Q: The target is a coil-containing protein from an unclassified Caudoviricetes virus, possibly just one domain of it, and the binder is a nanobody.

Target: MKKKGKTPEALKNRPTITERILPYYQGWNLLDTRRQFNDTGAQPSSISDILEVGRLLIGTETDDLYDFCSIYVIVEAAVLKELAEERKREIEKAKRKQKHG

Starting design: QVQLVESGGGSVQAGGSLRLSCAASGTQIIIMLVGWFRQAPGKEREGVAALIPVAETKYYADSVKGRFTVSLDNAKNTVYLQMNSLKPEDTALYYCAAADPSRAGTPDPGYYDYWGQGTQVTVSA

Backbone model:
């Protein structure tokens, strides 16, 4: 942001720390709408889809886009793993409930 | 129910150090997007640092870069903010916050889903 531009309305609220991590949250919201599933659960997004979303959210700067895609892959893998573990816990809970009731 | 609890605040003289803790329960903090915020009297809340724990990616506000460090202790489900070379300008109520990226349809982009109650940091000249 330019020194003289500190007062314009668009620059008044300088990019926050929240804005630095926001693309990963937005990426999930966009990519999850196309999520495929099989018997083992939710599948990861394709690299081509992640790139398309990255261009939308980050732009075309090569280093920034590379960082987005590489970090998003890691975030998505961790989230999908946790959701799969939650699903396993819910299935086991339901089996115990049927067994007793 | 996710809860975040800050601790480690206190009073210190300029040049001193403090380590803040943000202990999470009801979730695994490693899969969240984590932020540290502060609010001084009469000022708007500002972001201080952010961590994407699973990717070990860290961001800092310019005013604290080189002085503050975020880290994760996954075994304790806790995120830390190490604050070195403290200045009177760092005096504020410090909050940790977390967003769950898997919660499609959550409130406004950039809004953290969970907030701690805050811990006070006071730095004397």
């Amino acid at each position: 942001m330019k020194k003289k531009g500190k007062t314009p309305e668009a620059l008044k609220n300088r990019p926050t720390i929240t804005e630095r991590i926001l693309p990963y949250y937005q990426g999930w919201n966009l990519l999850d709408t196309r999520r495929q599933f099989n018997d083992t659960g939710a599948q990861p997004s394709s690299i081509s889809d992640i790139l398309e979303v990255g261009r939308l959210l980050i732009g075309t700067e090569t280093d920034d886009l590379y960082d987005f895609c590489s970090i998003y892959v890691i975030v998505e893998a961790a989230v999908l793993k946790e959701l799969a573990e939650e699903r396993k816990r819910e299935i086991e809970k339901a089996k115990r409930k049927q067994k007793h009731g | 129910q996710v809860q975040l609890v800050e601790s480690g605040g206190g009073s210190v003289q300029a040049g001193g150090s403090l380590r803040l803790s943000c202990a999470a329960s009801g979730t695994q903090i490693i899969i969240m997007l984590v932020g540290w915020f502060r609010q001084a009297p009469g000022k708007e809340r500002e972001g201080v640092a952010a961590l994407i724990p699973v990717a070990e990616t860290k961001y800092y506000a310019d005013s604290v870069k080189g002085r503050f460090t975020v880290s994760l202790d996954n075994a304790k489900n806790t995120v830390y903010l190490q604050m070195n070379s403290l200045k009177p300008e760092d005096t504020a109520l410090y909050y940790c916050a977390a967003a769950d990226p898997s919660r499609a349809g959550t409130p406004d982009p950039g809004y953290y889903d969970y907030w701690g109650q805050g811990t006070q940091v006071t730095v004397s000249a």

How does the starting design sit?

A: Every structure and binding change here is computed by a model that assesses predicted interfaces, and none is measured. Numbering runs sequentially along each chain, with no antibody scheme.

The binder's loops cover a largely hydrophobic, helical surface. In CDR1, Ile31 meets the target's Ala78 and Glu82, and Leu33 its Ile21 and Tyr25. CDR2 lies against the target's Arg20, Ile21 and Tyr24 and its stretch from Ile71 to Ala78. CDR3 reaches from the target's Thr18 across Tyr25 and Trp28 to Leu83. Framework Asp62 forms a salt bridge with the target's Arg14.

Q: What happens with Gln28 to Ser and Ile29 to Ser in CDR1?

A: The variant is predicted to impair binding. Position 28 only grazes the target before and after, and position 29 has no consistent partner. Nearby, however, the binder's Ile31 loses the target's Ala78 and Glu82, while Ile30 picks up Glu82. The mutations may rearrange the loop.

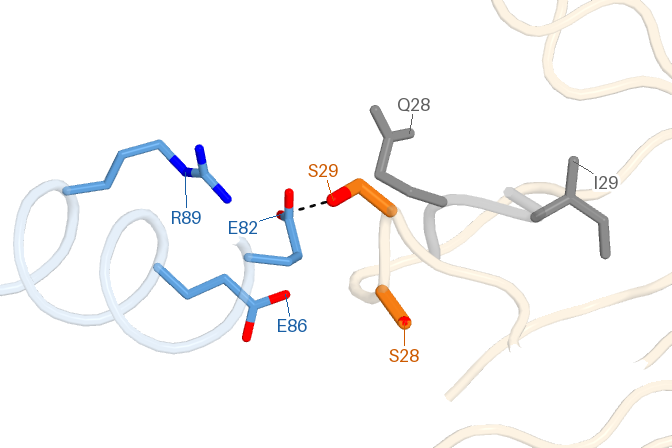
Gln28 to Ser and Ile29 to Ser near the target's Glu82, Glu86 and Arg89, with the old binder overlaid on the new pose, old side chains gray, new ones orange and target residues blue. Dashes in these pictures mark polar contacts in a single prediction; the text follows the consensus of the predictions, so the two can differ.

Q: And Asp100 to Gly with Asp113 to Trp, in CDR3?

A: These are expected to hurt badly, and the variant cannot be placed reliably on the target. Both aspartates only brush the target's Tyr25, so lost contacts explain little. A flexible glycine and a bulky tryptophan might disturb the loop's shape.

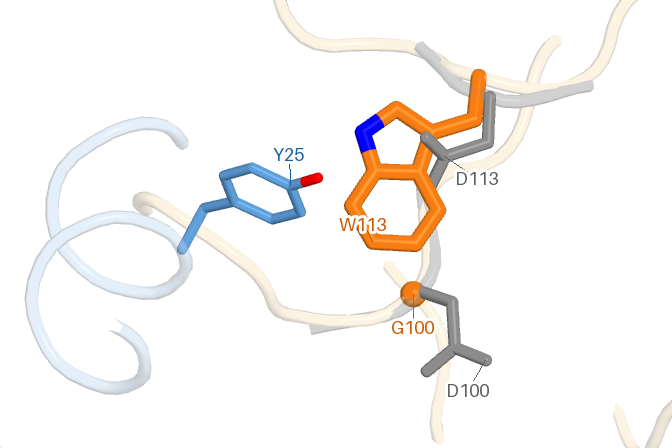
Asp113 to Trp and Asp100 to Gly by the target's Tyr25, with the variant overlaid on the earlier pose.

Q: What about Ala99 to Phe and Gly105 to Lys, also in CDR3?

A: Together they are predicted to improve binding, giving a new best design so far. Phe99 keeps alanine's contact with the target's Tyr25 but offers an aromatic ring, which may bury more surface. Lys105 only skims the target's Asn29 and Asp32. The pose also shifts, so neither mutation can take sole credit.

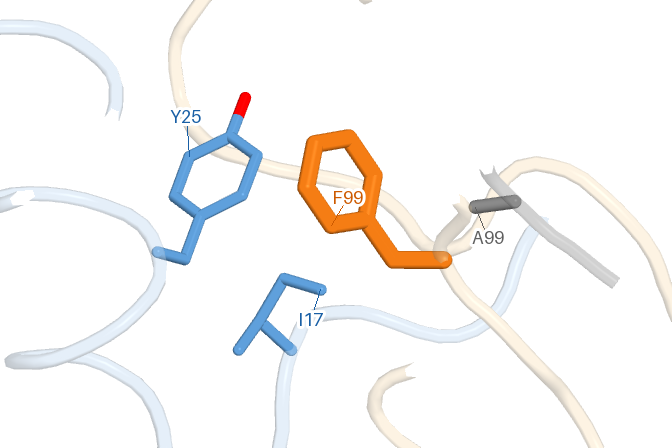
Ala99 to Phe with the target's Ile17 and Tyr25.

Q: How do Gln28 to Ser, Val54 to Ala and Pro101 to Phe fare?

A: They are expected to help, and all are carried forward. In CDR3, Phe101 retains proline's contacts with the target's Trp28 and Val79, including the backbone hydrogen bond to Trp28, and adds Tyr24, Tyr25 and Val75. A ring plausibly fills this hydrophobic patch better. As the pose shifts, Ser28 settles against the target's Glu82, and Ala54 in CDR2 keeps Val75 while giving up Ile74 and Ala78. Each mutation's share is unknown.

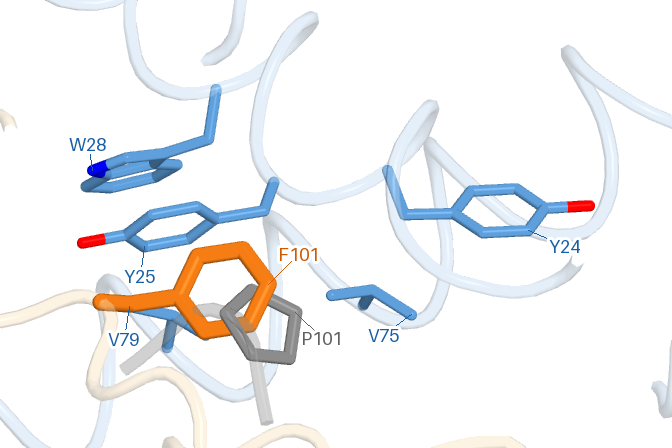
Pro101 to Phe among the target's Tyr24, Tyr25, Trp28, Val75 and Val79.

Q: What do Ala54 to Trp and Asp113 to Asn do?

A: They are predicted to impair binding severely. Trp54 touches the target's Ala78 in place of Val75, perhaps because it cannot fit where alanine sits. Asn113 preserves the hydrogen bond that aspartate now makes to the target's Tyr25, though losing the charge could also matter.

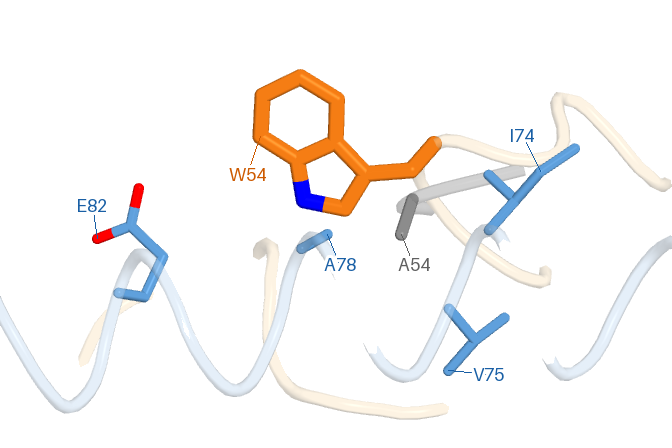
Ala54 to Trp beside the target's Ile74, Val75, Ala78 and Glu82.

Q: And Ser28 to Ala with Tyr112 to Arg?

A: Expect this pair to hurt considerably. Ala28 still rests against the target's Glu82. In CDR3, Tyr112 both lies against and hydrogen-bonds to the target's Thr18, whereas arginine merely grazes Tyr25. Losing that anchor is the likelier cause.

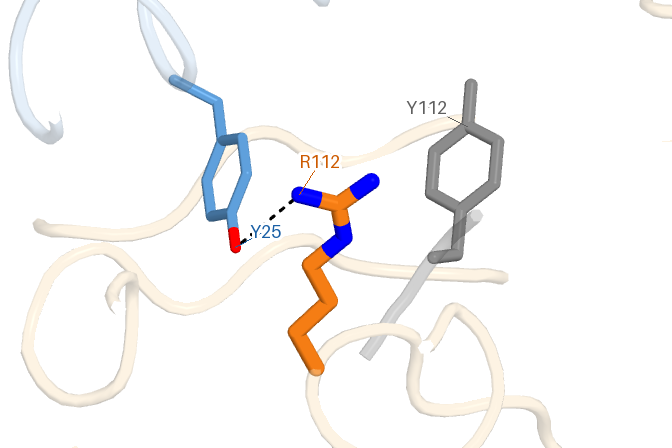
Tyr112 to Arg near the target's Tyr25, with the old binder overlaid on the new pose.

Q: What comes of Ser28 to Asp, Ile52 to Leu and Phe99 to Tyr?

A: Binding is predicted to be greatly impaired. Asp28 puts a negative charge beside the target's Glu82, which should repel it. Phe99 by now touches the target's Ile21, Leu22 and Tyr25, but tyrosine keeps only Tyr25, perhaps because its hydroxyl suits that greasy spot poorly. Leu52 in CDR2 retains the target's Tyr24 and adds Val75, while the binder's Tyr112 loses Thr18. Several things could therefore contribute.

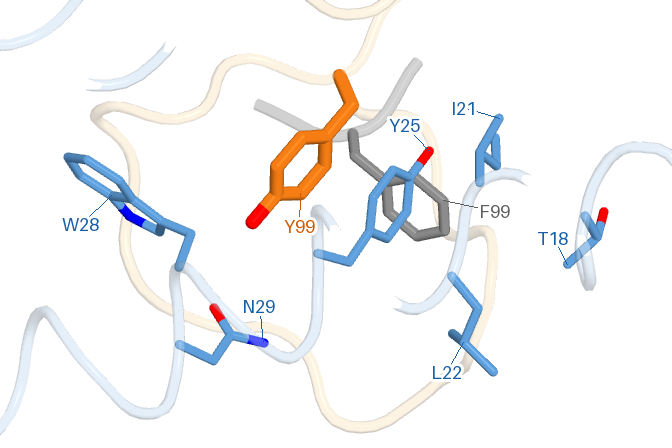
Phe99 to Tyr with the target's Thr18, Ile21, Leu22, Tyr25, Trp28 and Asn29.

Q: How about Leu33 to Tyr in CDR1 and Ala104 to His in CDR3?

A: That variant is expected to hurt substantially. Tyr33 keeps the target's Ile21 and Tyr25, adds Tyr24 and hydrogen-bonds to the Tyr25 backbone, while His104 stays peripheral. Those gains don't explain the result. The larger ring may displace its neighbours, since the binder's Phe99 loses the target's Leu22.

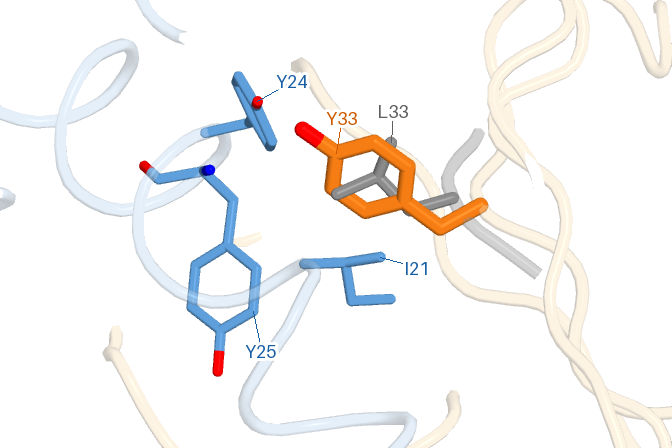
Leu33 to Tyr against the target's Ile21, Tyr24 and Tyr25.

Q: What about Ile31 to Leu and Asp100 to Thr?

A: The pair is predicted to improve binding and becomes the best design so far. Leu31 keeps the target's Val79 and Glu82 and also reaches Leu83, a natural hydrophobic partner. Thr100, like aspartate, hardly meets the target's Tyr25, so its effect may be indirect. The binder's Ser102 also gains a backbone hydrogen bond to the target's Trp28. Either mutation could be responsible.

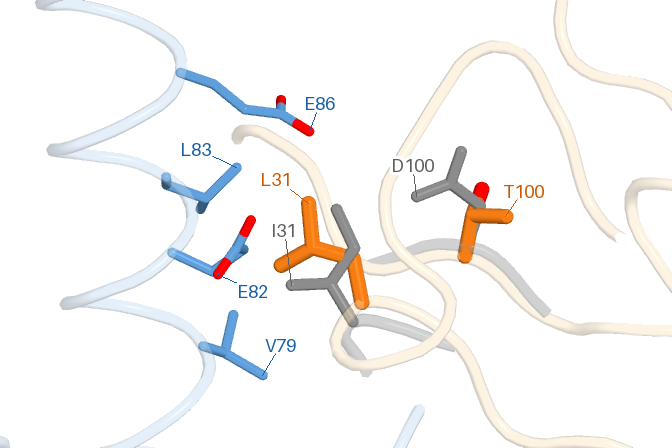
Ile31 to Leu and Asp100 to Thr, with the target's Val79, Glu82, Leu83 and Glu86.

Q: And Leu31 to Ile with Phe101 to Trp?

A: A large impairment of binding is predicted. Ile31 touches the same target residues as leucine. Trp101 adds the target's Tyr24 and Tyr25 to phenylalanine's current contacts, but the binder's Ser102 loses its bond to Trp28, and Leu33 loses Ile21. The bigger ring may crowd the interface.

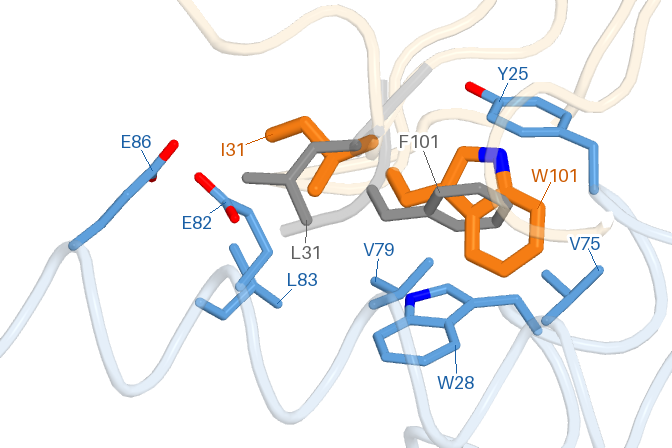
Phe101 to Trp and Leu31 to Ile, with the target's Tyr25, Trp28, Val75, Val79, Glu82, Leu83 and Glu86.

Q: What do Gly35 to Asp and Ala54 to Tyr bring?

A: They are expected to hurt. Gly35, at the end of CDR1, only brushes the target's Ile21. Aspartate meets Ile17 and hydrogen-bonds to Thr18, but may pay for burying a charge. Tyr54 trades the target's Val75 for Ala78, as tryptophan does, again suggesting little room there.

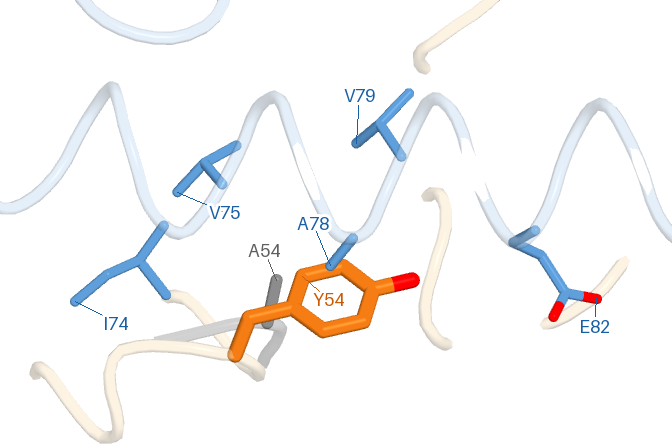
Ala54 to Tyr beside the target's Ile74, Val75, Ala78, Val79 and Glu82.

Q: What happens with Leu31 to Ile and Arg103 to Tyr?

A: Predicted binding is about unchanged, so neither is kept. In CDR3, Tyr103 exchanges a salt bridge with the target's Asp32 for contacts with Trp28, Ala42, Leu80 and Leu83, possibly an even trade. Ile31 again matches leucine's contacts. Its apparent tolerance here points to Trp101 as the trouble in the earlier pairing, unless Tyr103 masks a cost.

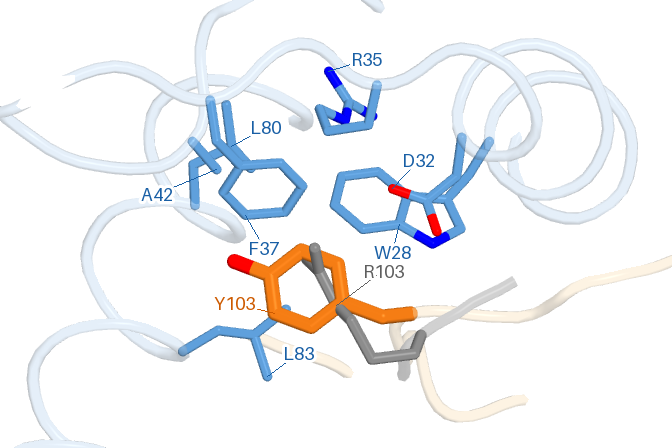
Arg103 to Tyr with the target's Trp28, Asp32, Arg35, Phe37, Ala42, Leu80 and Leu83.

Q: How do Ser28 to Phe and Leu33 to Val fare?

A: These CDR1 mutations are predicted to impair binding. Leu33 spans the target's Ile21, Tyr24 and Tyr25, while valine, probably too short, holds only Ile21. Phe28 stays against the target's Glu82, but the binder's neighbouring Thr27 loses its hydrogen bond to Glu86.

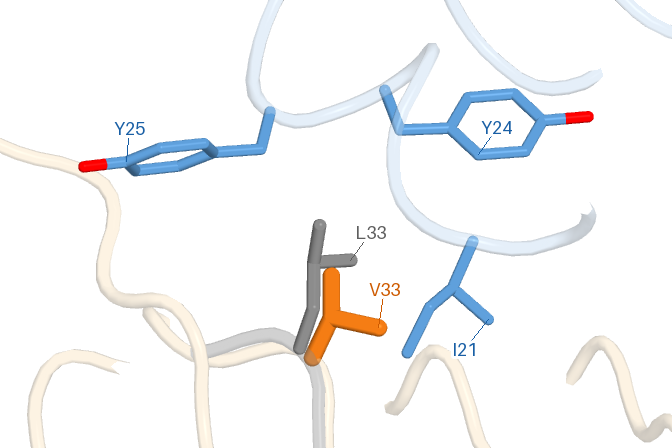
Leu33 to Val with the target's Ile21, Tyr24 and Tyr25.

Q: And Leu31 to Ala, Ala50 to Trp and Lys105 to Asn?

A: The combination is expected to hurt a great deal. Ala31 falls short of the target's Leu83, and Asn105 loses the hydrogen bond lysine now makes to Tyr25. In CDR2, Trp50 extends beyond the target's Ile21 to Ile17 and Thr18, possibly intruding on the binder's Tyr112, whose hydrogen bond to Thr18 disappears.

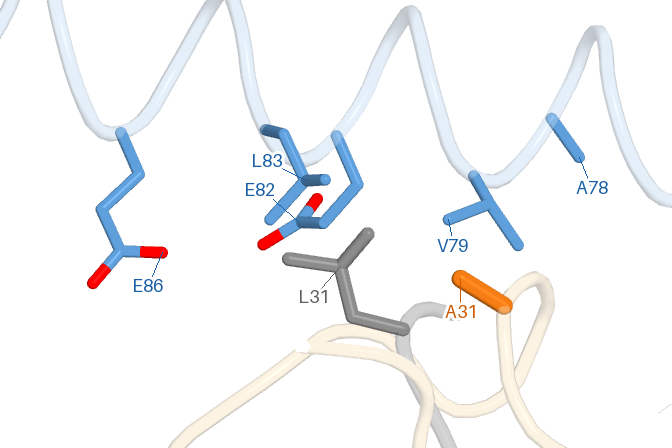
Leu31 to Ala with the target's Ala78, Val79, Glu82, Leu83 and Glu86.

Q: What about Leu31 to Tyr with Tyr112 to Phe?

A: They are predicted to impair binding sharply. Phe112 still lies against the target's Thr18 and Ile21 but lacks the hydroxyl to bond with Thr18. Tyr31 keeps leucine's contacts and hydrogen-bonds to the target's Glu86, yet the binder's Thr27 loses that same partner and Ser28 leaves Glu82. Both mutations may carry a cost.

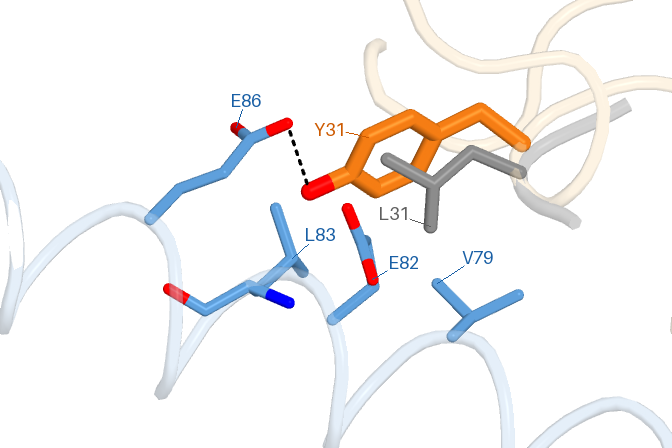
Leu31 to Tyr with the target's Val79, Glu82, Leu83 and Glu86.

Q: What comes of Leu33 to Thr and Ala50 to Gln?

A: They are expected to hurt badly, leaving no dependable predicted placement. Both original residues touch the target's Ile21, and Leu33 also meets Tyr24 and Tyr25. Polar replacements presumably suit this hydrophobic centre poorly, though there are no reliable new contacts to check.

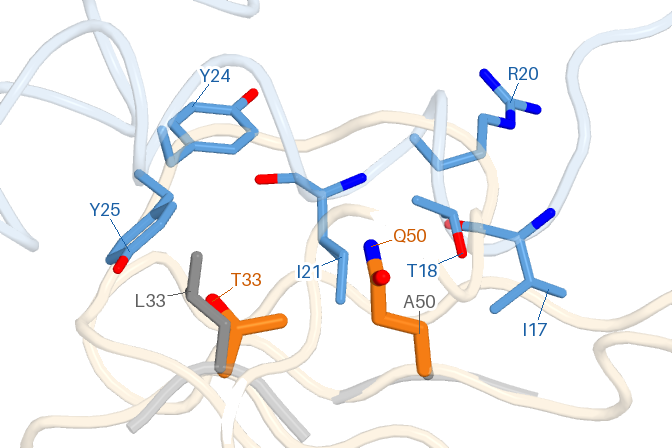
Leu33 to Thr and Ala50 to Gln overlaid on the earlier pose, with the target's Ile17, Thr18, Arg20, Ile21, Tyr24 and Tyr25.

Q: And Ile30 to Val with Leu33 to Ile?

A: Binding is expected to stay much the same, and the best design so far stands. Ile33 preserves leucine's contacts with the target's Ile21, Tyr24 and Tyr25, while position 30 moves from the target's Ala78 to Glu82. Similar size and hydrophobicity seem sufficient at 33.

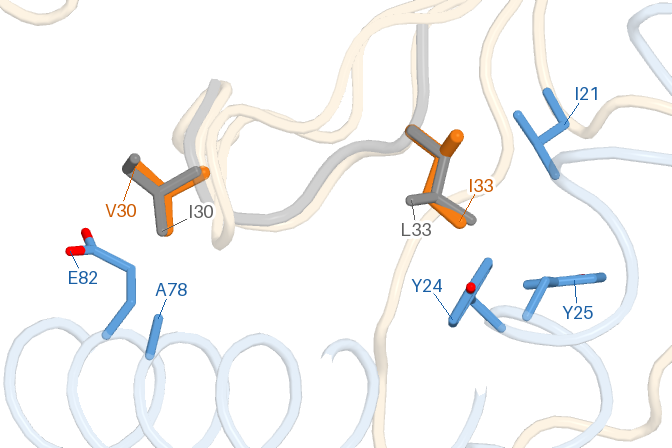
Leu33 to Ile and Ile30 to Val, with the target's Ile21, Tyr24, Tyr25, Ala78 and Glu82.

Q: What do Leu31 to His and Tyr59 to Gln do?

A: The prediction is that they impair binding markedly. His31 abandons the target's Val79 and Leu83, touching only Glu82 and Glu86. In CDR2, Gln59 keeps the target's Arg20 and gains Ile17, but swaps the ring's contact with Ile21 for a hydrogen bond to its backbone. The pose shifts, and lost hydrophobic contact at both sites is a plausible cause.

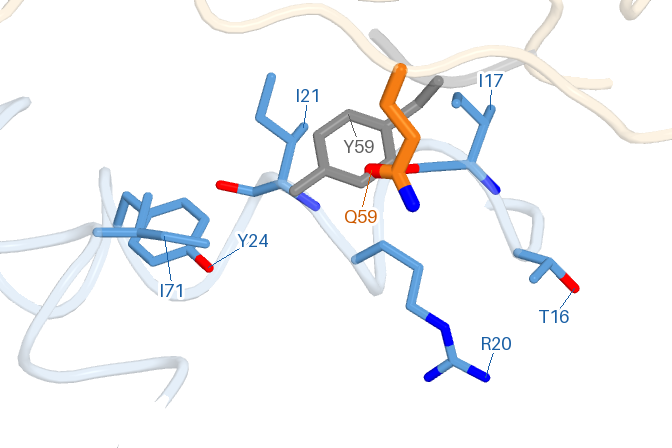
Tyr59 to Gln with the target's Thr16, Ile17, Arg20, Ile21, Tyr24 and Ile71.

Q: How about Ala50 to Phe and Ala104 to Arg?

A: This variant is expected to hurt heavily. Arg104, like alanine, only skims the target's Asp32. Phe50 adds the target's Ile17 and Thr18, but the binder's Leu33 loses Ile21. As with tryptophan, bulk at 50 may crowd neighbouring residues, although no variant isolates it.

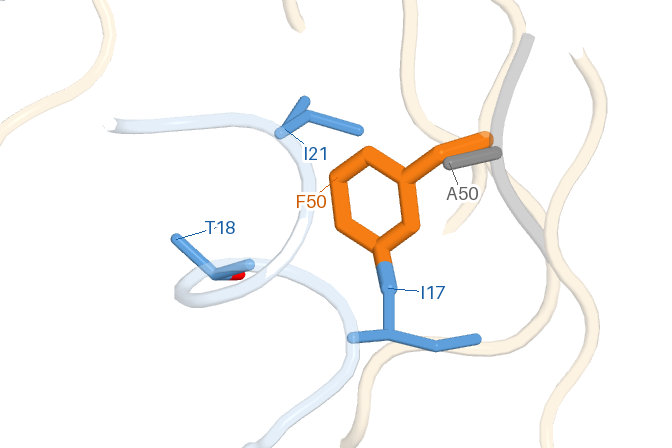
Ala50 to Phe with the target's Ile17, Thr18 and Ile21.

Q: Which design is best overall?

A: The one carrying Gln28 to Ser, Ile31 to Leu, Val54 to Ala, Ala99 to Phe, Asp100 to Thr, Pro101 to Phe and Gly105 to Lys. It is predicted to improve binding greatly over the start, with a confidently modelled interface.

Final design: QVQLVESGGGSVQAGGSLRLSCAASGTSIILMLVGWFRQAPGKEREGVAALIPAAETKYYADSVKGRFTVSLDNAKNTVYLQMNSLKPEDTALYYCAAFTFSRAKTPDPGYYDYWGQGTQVTVSA

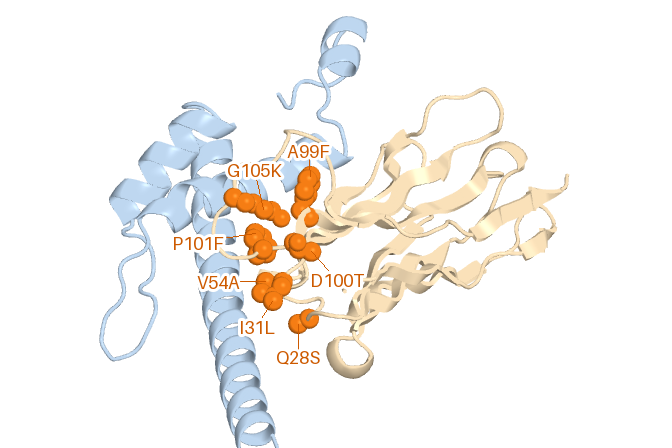
The whole final complex, with the target pale blue, the binder pale orange and side chains that differ from the start as orange spheres.

Q: What does this target want from a binder?

A: The predictions favor well-fitted hydrophobic side chains over its helices, though the mutations come in groups, so individual preferences are inferred. Phenylalanine suits binder position 99, against the target's Ile21, Leu22 and Tyr25, and position 101, against Trp28, Val75 and Val79. Leucine or isoleucine suits 33, over the target's Ile21, Tyr24 and Tyr25, and 31, by Val79 and Leu83. Positions 50 and 54 do best small, with Ile52 and Tyr59 helping to cover the target's Ile21.

Around that core, the predictions favor keeping Tyr112, whose ring and hydroxyl both engage the target's Thr18. The binder's Lys105 and Asp113 hydrogen-bond to the target's Tyr25, and Thr27 to Glu86. Position 103 seems to accept either arginine's salt bridge or tyrosine's hydrophobic contacts.

The predictions argue against aromatic bulk at 33, 50 and 54, enlarging either phenylalanine, short or polar residues at 31 and 33, and a negative charge at 28 beside the target's Glu82. Touching more of the target often brings no predicted gain when neighbouring residues lose their own contacts.